Interviewer: How does an antibody grip a surface where acidic side chains sit among aromatic and aliphatic ones? That is the problem posed by this site on a BrnT family toxin from Enterobacterales.

The target is: MDICYDPDKDVKNRRKHGYSLADSALLDWDEMVVYEDNRQPFDEIRLIGLTYGLARLGNRIFSVCFTEHEEVYRIISLRLATRKEIQRYAET

The starting Fv is: VH: QVQLVQSGAEVKKPGSSVKVSCKASGYDFTGYPISWVRQAPGQGLEWMGRIIIVLGIANYAQKFQGRVTITADKSTSTAYMELSSLRSEDTAVYYCARSEKTVSKSKVFDYWGQGTTVTVSS VL: QSVLTQPPSASGTPGQRVTISCSGSSSNKRIGGPNWYQQLPGTAPKLLIYDYSNRPRGVPDRFSGSKSGTSASLAISGLQSEDEADYYCAAKIPFLRIYVFGGGIKLTVL

Here is the predicted structure of the unmutated complex.
Amino acid sequence: MDICYDPDKDVKNRRKHGYSLADSALLDWDEMVVYEDNRQPFDEIRLIGLTYGLARLGNRIFSVCFTEHEEVYRIISLRLATRKEIQRYAET
Amino acid sequence: QVQLVQSGAEVKKPGSSVKVSCKASGYDFTGYPISWVRQAPGQGLEWMGRIIIVLGIANYAQKFQGRVTITADKSTSTAYMELSSLRSEDTAVYYCARSEKTVSKSKVFDYWGQGTTVTVSS
Amino acid sequence: QSVLTQPPSASGTPGQRVTISCSGSSSNKRIGGPNWYQQLPGTAPKLLIYDYSNRPRGVPDRFSGSKSGTSASLAISGLQSEDEADYYCAAKIPFLRIYVFGGGIKLTVL
Repeated sequence: MDICYDPDKDVKNRRKHGYSLADSALLDWDEMVVYEDNRQPFDEIRLIGLTYGLARLGNRIFSVCFTEHEEVYRIISLRLATRKEIQRYAET
Repeated sequence: QVQLVQSGAEVKKPGSSVKVSCKASGYDFTGYPISWVRQAPGQGLEWMGRIIIVLGIANYAQKFQGRVTITADKSTSTAYMELSSLRSEDTAVYYCARSEKTVSKSKVFDYWGQGTTVTVSS
Repeated sequence: QSVLTQPPSASGTPGQRVTISCSGSSSNKRIGGPNWYQQLPGTAPKLLIYDYSNRPRGVPDRFSGSKSGTSASLAISGLQSEDEADYYCAAKIPFLRIYVFGGGIKLTVL
């Protein structure tokens, strides 16, 4: 699985959330719950994934926003999940 | 060195419940999910469900939803699978298996318990 | 729920190359797998191939895996009598946290 991201968005994500977009490679993608991001109109379809982190990310639930084109995930944002998102992960 | 040792064989009557244990050693128990897989006589492998031990979150195959409960006791490094409302078709060997994680890759079951035979008969 | 289909049996003679199939897996590379498991008679399954083509340490290189679309193959070259076993493919159902095994293939070495 290949991951890419915009370096400018990576800087913003580190500033806002404290995680590099590259850290998304340390998520458990196999245990991920995925749904469409319908919060605001975008030029493209965006996905929200909820899953827990591996290795140095610890065993906390993360929210990743990304797009998928064939073989590549383009990561838009990465942050710790909210309490509601943790509940959604547990119930799915 | 990784080892999963399961509880012994059981004979059960229809309508009862069974709880099989899986004691882990040789690794960080909470660091890896545990799955349960069964195999009826002469049949293939059937995934039942899994627990993410550090989170205490389990999910199950649709076929078993409502009858199976998978739990873990971190203090004894032991996972459990309880199957209720037993029927003759639940006669099977039940395995626990550790889920190995590779970054960005699918789940693999790298270590398996020896299996526990559960026989459901009148 | 996704169904992984395997023929019920296959056979070969010592030294031959045998190919075992599994169809119905996702073509989406994000979903990973299928994985392959070998089950020798009377034993627990053993991981043989992961993410359709990778061999874990200790698995001989005469075992190889490949994938094309929704079809995956396990190839065994230089077939040996000890390869007589049941072989299962396994994969995640897309978008769910559910795993499935194929029905299994009994390989007989003649």

Designer: Burying a carboxylate costs energy unless a partner replaces its water, while nonpolar groups need a close fit. Every structure and binding effect here comes from computation, not measurement. Numbering is sequential along each chain. Antibody residues are marked VH or VL, unmarked residues are the target's, and the baseline is the best design so far.

Interviewer: Any binding penalty from VH Val103Ser/VL Lys29Asn?

Designer: Yes, a predicted penalty, so both are dropped. VH Val103 only grazes Ala25 and Leu26, as VL Lys29 does Glu71. The variant cannot be placed reliably, and such faint contacts don't explain the loss.

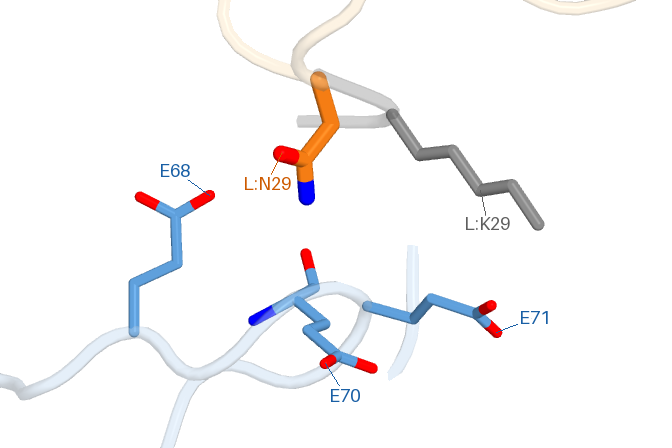
VL Lys29Asn laid onto the earlier pose near Glu68, Glu70 and Glu71, with the old side chain gray, the new one orange and target residues blue. The close-ups each come from a single predicted structure, whose polar contacts are dashed; the description keeps to bonds found in a majority of the models.

Interviewer: Which direction does affinity move with VH Val103Thr?

Designer: Downward, as modelled, so valine stays. Threonine swaps a methyl for a hydroxyl at this CDR-H3 position beside Ala25 and Leu26, but its pose is uncertain and the cause unclear.

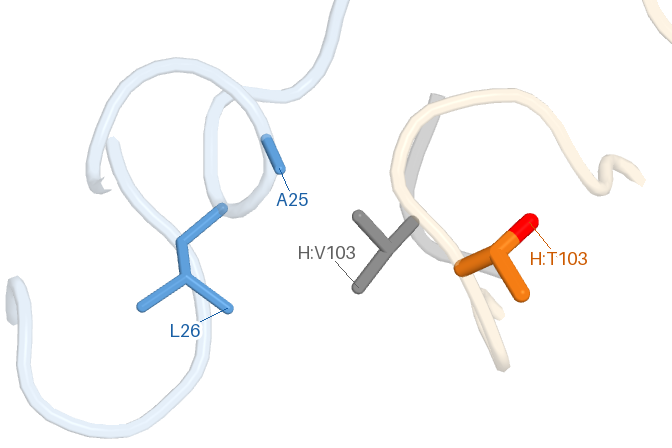
VH Val103Thr with the target's Ala25 and Leu26.

Interviewer: What's the verdict on VH Lys105Phe/Ser106Asn?

Designer: Favourable: predicted binding improves, and both enter the baseline. VH Lys105 hardly reaches Met1 and Asp30, whereas phenylalanine nestles against Trp29, Met32, Val34 and Tyr73. VH position 106 just brushes Asp30 either way. Covering that hydrophobic patch with a ring probably helps, though this trial doesn't separate the substitutions.

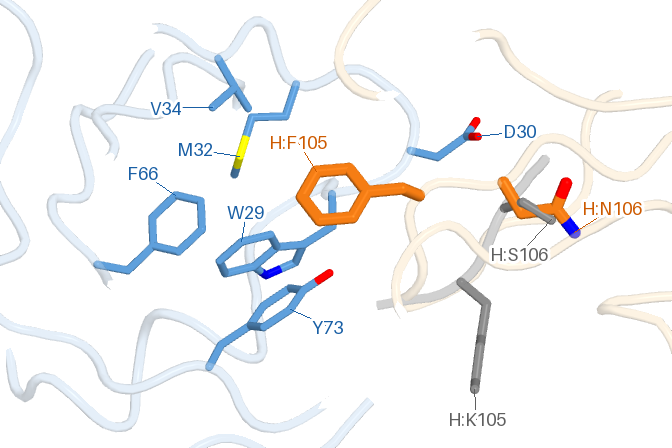
VH Lys105Phe/Ser106Asn, the old binder laid onto the new pose, with Trp29, Asp30, Met32, Val34 and Tyr73.

Interviewer: Any penalty from VH Arg50Asn/VL Phe95Leu?

Designer: Yes, a large one is predicted, and neither is kept. In the baseline, VH Arg50 forms a salt bridge with Glu31, and VL Phe95 rests on Val34. The variant has no dependable pose, but the lost charge, the lost ring or both could be responsible.

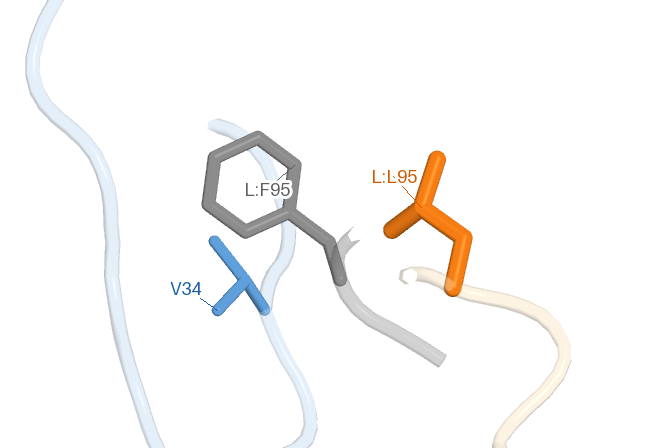
VL Phe95Leu laid onto the earlier pose beside Val34.

Interviewer: Which way does affinity go with VH Pro33Asn/Lys101Arg?

Designer: Upward in the prediction, and both carry forward. VH Lys101 has no stable contact in the baseline, while arginine lies against Tyr52 and Leu54 and hydrogen-bonds to Asn59. Its flat guanidinium may suit a spot offering both packing and a polar partner. VH Thr102 also gains contact with Asp30. VH position 33 only skims Glu31 and Tyr52 before and after, but may still contribute.

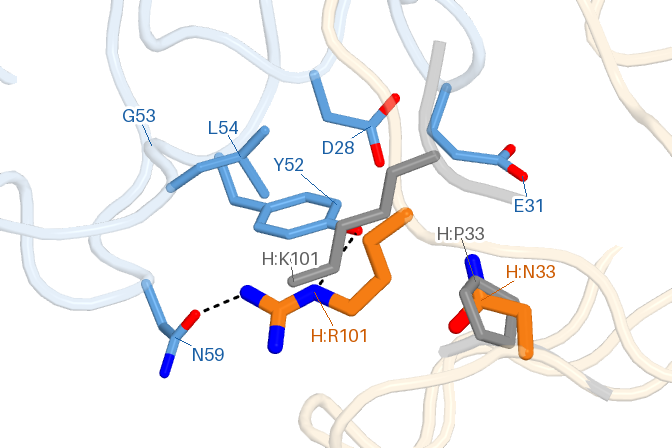
VH Pro33Asn/Lys101Arg with Glu31, Tyr52, Leu54 and Asn59.

Interviewer: Is there a binding cost to VH Phe105Lys/VL Arg97Gln?

Designer: Yes, a steep computed cost, so the baseline stands. VH Phe105 now sits against Met1, Trp29 and Tyr73. VL Arg97 runs along Glu31, Met32 and Val33 and hydrogen-bonds to the backbone of Tyr89 and Thr92. Both sets of contacts may suffer, though the variant's placement is unresolved.

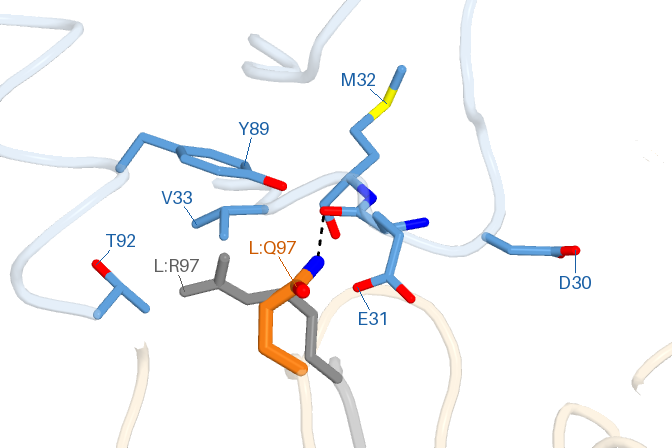
VL Arg97Gln with Glu31, Met32, Val33, Tyr89 and Thr92.

Interviewer: Where does affinity move with VL Lys29Phe/Arg97Lys?

Designer: Far downward, as predicted, and both are discarded. VL Lys29 is only marginally near Glu71. Lysine at VL 97 keeps the charge but may fail to reproduce arginine's backbone hydrogen bonds. With two substitutions and no trustworthy pose, that remains an inference.

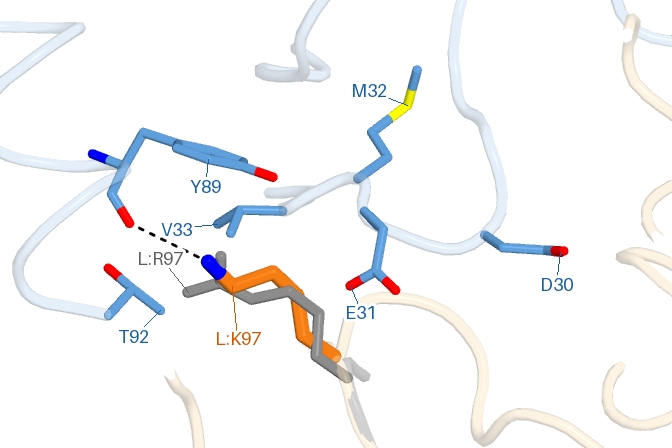
VL Arg97Lys with Glu31, Met32, Val33, Tyr89 and Thr92.

Interviewer: What's the verdict on VH Leu55Asn/Arg101Ser?

Designer: Unfavourable, with much weaker predicted binding, so neither stays. Both original side chains lean on Tyr52, and the arginine also reaches Leu54 and Asn59. Small polar replacements would plausibly leave that surface uncovered, although no clear pose emerges.

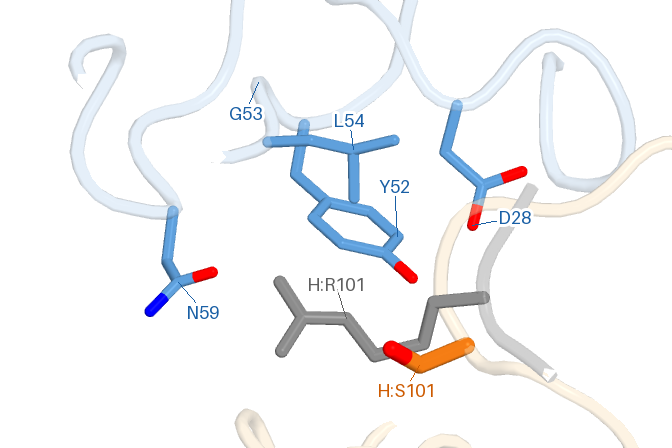
VH Arg101Ser laid onto the earlier pose, with Tyr52, Leu54 and Asn59.

Interviewer: Any binding penalty from VH Phe105Leu/VL Lys92Leu?

Designer: Yes, a modelled penalty, and the baseline holds. VH Leu105 still meets Met1, Trp29 and Tyr73, and both it and VH Asn106 gain backbone hydrogen bonds to Asp30. However, VL Leu92 loses lysine's hydrogen bond to the Asp30 backbone and most of its contact there, and VH Thr102 loses its Asp30 packing. Removing an amine beside this acidic loop may outweigh the gains.

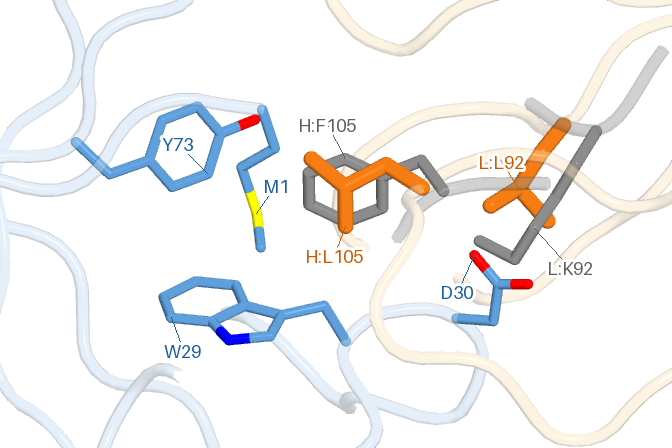
VH Phe105Leu/VL Lys92Leu with Met1, Trp29, Asp30 and Tyr73.

Interviewer: Which direction does affinity take with VH Asn33Asp/Ile57Leu?

Designer: Sharply downward by prediction, so both are left out. Aspartate would put a negative charge near Glu31, and leucine's different branching could disturb the fit of VH Ile57 against Tyr89 and Ala90. The pose is too uncertain to confirm either idea.

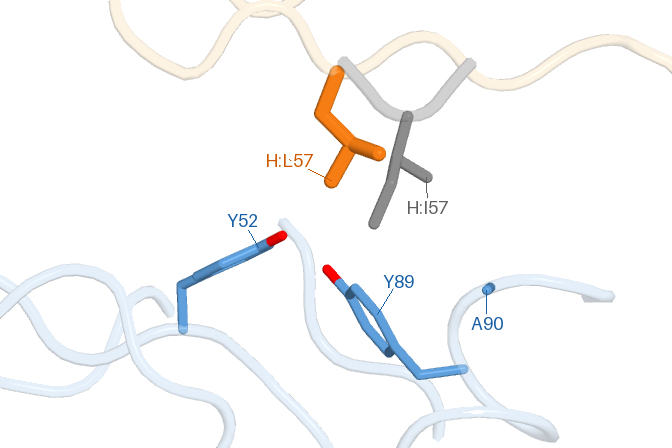
VH Ile57Leu with Tyr52, Tyr89 and Ala90.

Interviewer: And the verdict on VL Phe95Tyr?

Designer: Unfavourable: computed binding is far weaker, and phenylalanine stays. Its ring contacts Val34, Phe66 and Tyr73, while tyrosine keeps only Val34. VH Thr102 and VH Lys107 also lose packing against Asp30. VH Asn33 gains a hydrogen bond to Glu31 and VH Val103 gains packing against Leu26, apparently without compensating. The added hydroxyl probably fits this nonpolar patch poorly.

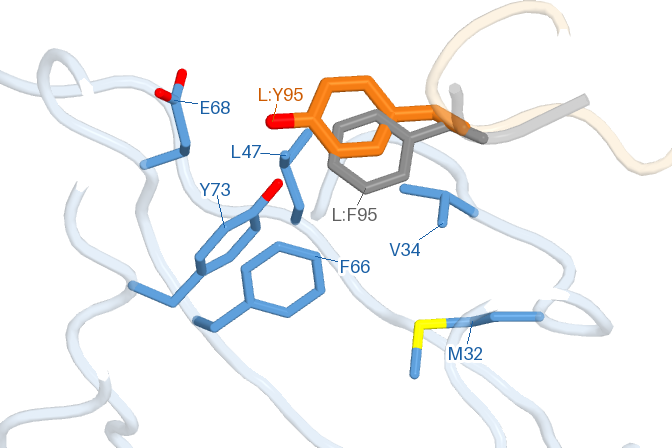
VL Phe95Tyr with Met32, Val34, Phe66 and Tyr73.

Interviewer: Does VL Arg30Ile carry a penalty?

Designer: Yes, a heavy predicted one, so arginine remains. It only brushes Glu68 and Glu71 in this baseline, and isoleucine makes no lasting contact. New packing of VH Leu55 on Asn59 and VH Val103 on Leu26 doesn't explain a loss. Attraction to the glutamates may matter, since this arginine bridges to Glu68 in the starting design.

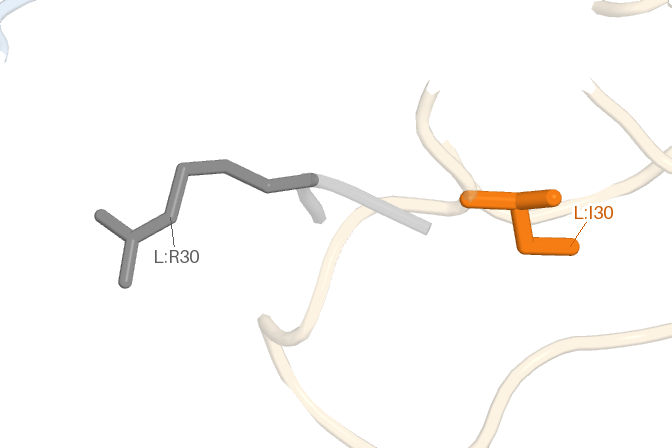
VL Arg30Ile, the old binder laid onto the new pose, with no target residue close enough to draw.

Interviewer: Which way does affinity move with VH Phe105Gly/Lys107Arg?

Designer: A long way down in the model, and neither is adopted. Glycine has no side chain to offer Met1, Trp29 and Tyr73. VH Lys107 forms salt bridges with Asp30 and Glu31, which bulkier arginine might not match. The pose is unsettled, and either substitution could contribute.

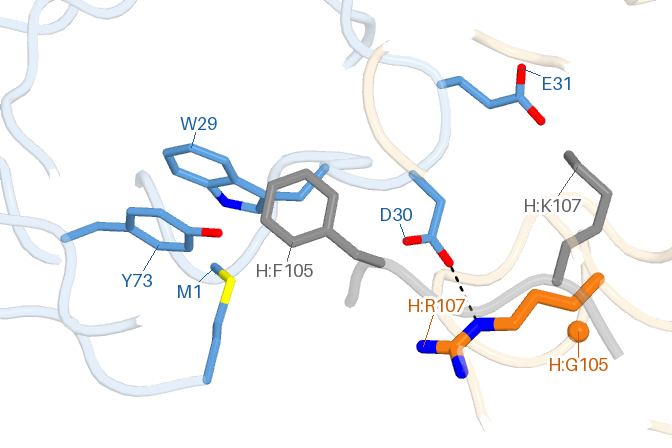
VH Phe105Gly/Lys107Arg with Met1, Trp29, Asp30, Glu31 and Tyr73.

Interviewer: What's the verdict on VL Asn54Lys/Arg97Gly?

Designer: Unfavourable, with far weaker binding expected, so the baseline is unchanged. VL Asn54 has no consistent target contact, while glycine removes the VL Arg97 side chain that reaches Tyr89 and Thr92. There is no reliable pose. All three replacements of this arginine fare much worse, though each comes with another substitution.

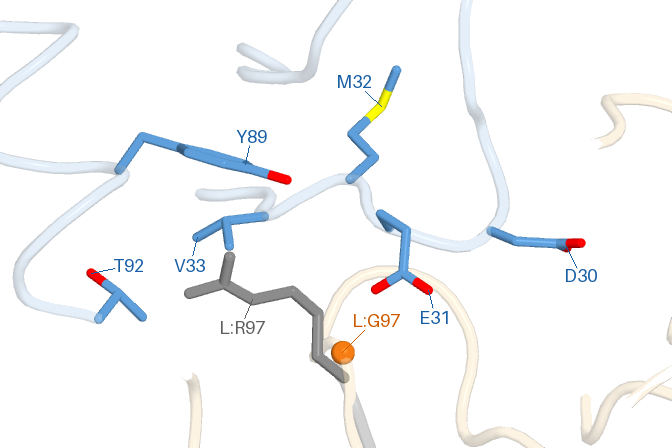
VL Arg97Gly with Glu31, Met32, Val33, Tyr89 and Thr92.

Interviewer: Any binding penalty from VH Asn33Ser?

Designer: Yes, a large computed penalty, so asparagine stays. Its light touch on Glu31 and Tyr52 disappears, and VH Ile52 loses contact with Tyr89, while VH Leu55 gains contact with Asn59. The direct contacts seem too slight to explain this, so asparagine may help position neighbouring loops.

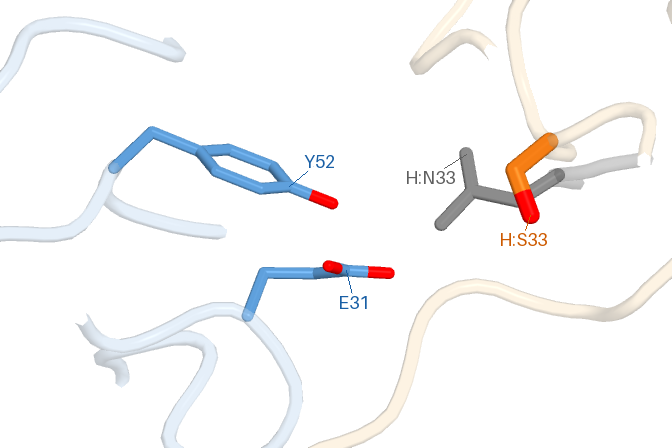
VH Asn33Ser with Glu31 and Tyr52.

Interviewer: Which direction does affinity move with VH Val103Ser alone?

Designer: Upward, as modelled, and it joins the baseline. Like valine, serine merely skirts Met1, Ala25, Leu27, Trp29 and Leu54, and it no longer reaches Leu26. VL Phe95 gains packing against Trp29 and Met32, so the benefit may be indirect. The earlier losses with serine and threonine arise on a different baseline, with serine accompanied by VL Lys29Asn, so context probably matters.

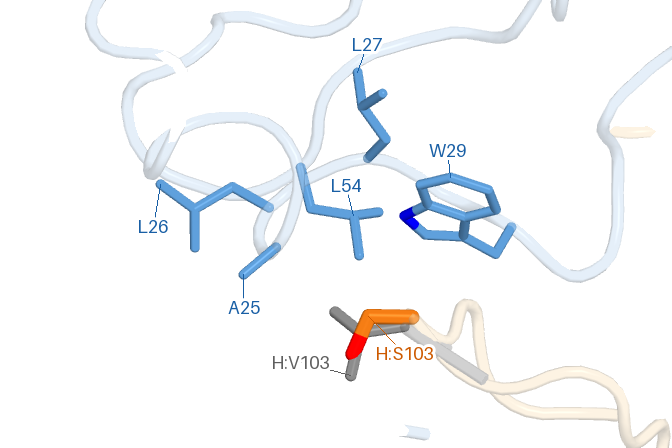
VH Val103Ser with Ala25, Leu26, Leu27, Trp29 and Leu54.

Interviewer: Which design is best overall?

Designer: The one carrying VH Pro33Asn/Lys101Arg/Val103Ser/Lys105Phe/Ser106Asn, with VL unchanged. It is predicted to bind far better than the start, and its interface is modelled with confidence.

Its sequence is: VH: QVQLVQSGAEVKKPGSSVKVSCKASGYDFTGYNISWVRQAPGQGLEWMGRIIIVLGIANYAQKFQGRVTITADKSTSTAYMELSSLRSEDTAVYYCARSERTSSFNKVFDYWGQGTTVTVSS VL: QSVLTQPPSASGTPGQRVTISCSGSSSNKRIGGPNWYQQLPGTAPKLLIYDYSNRPRGVPDRFSGSKSGTSASLAISGLQSEDEADYYCAAKIPFLRIYVFGGGIKLTVL

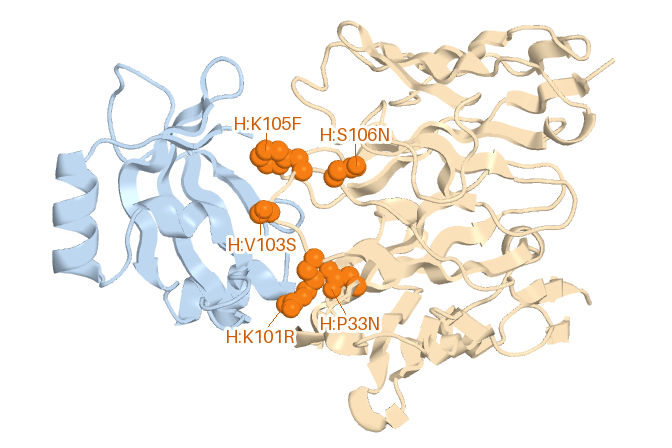
The whole final complex, with the target pale blue, the binder pale orange and side chains that differ from the start as orange spheres.

Interviewer: What does this target want from a binder?

Designer: The predictions favour positive side chains around its acids: VH Arg50, VH Lys107 and VL Lys92 at Asp30 and Glu31, and VL Arg30 at Glu68. They favour phenylalanine at VH 105 and VL 95, over the hydrophobic patch around Trp29 and Tyr73. Arginine seems to suit places that combine packing with hydrogen bonds, namely VH 101 at Tyr52 and Asn59, and VL 97 at Tyr89 and Thr92. Aliphatic VH Ile52, VH Leu55 and VH Ile57 cover Tyr52, Tyr89 and Ala90. Many of these preferences rest on paired substitutions.

Single substitutions argue against tyrosine at VL 95, isoleucine at VL 30 and serine at VH 33. In the final setting, the predictions prefer VH Asn33 and VH Ser103 despite their scant contacts, so even residues at the rim cannot be swapped freely.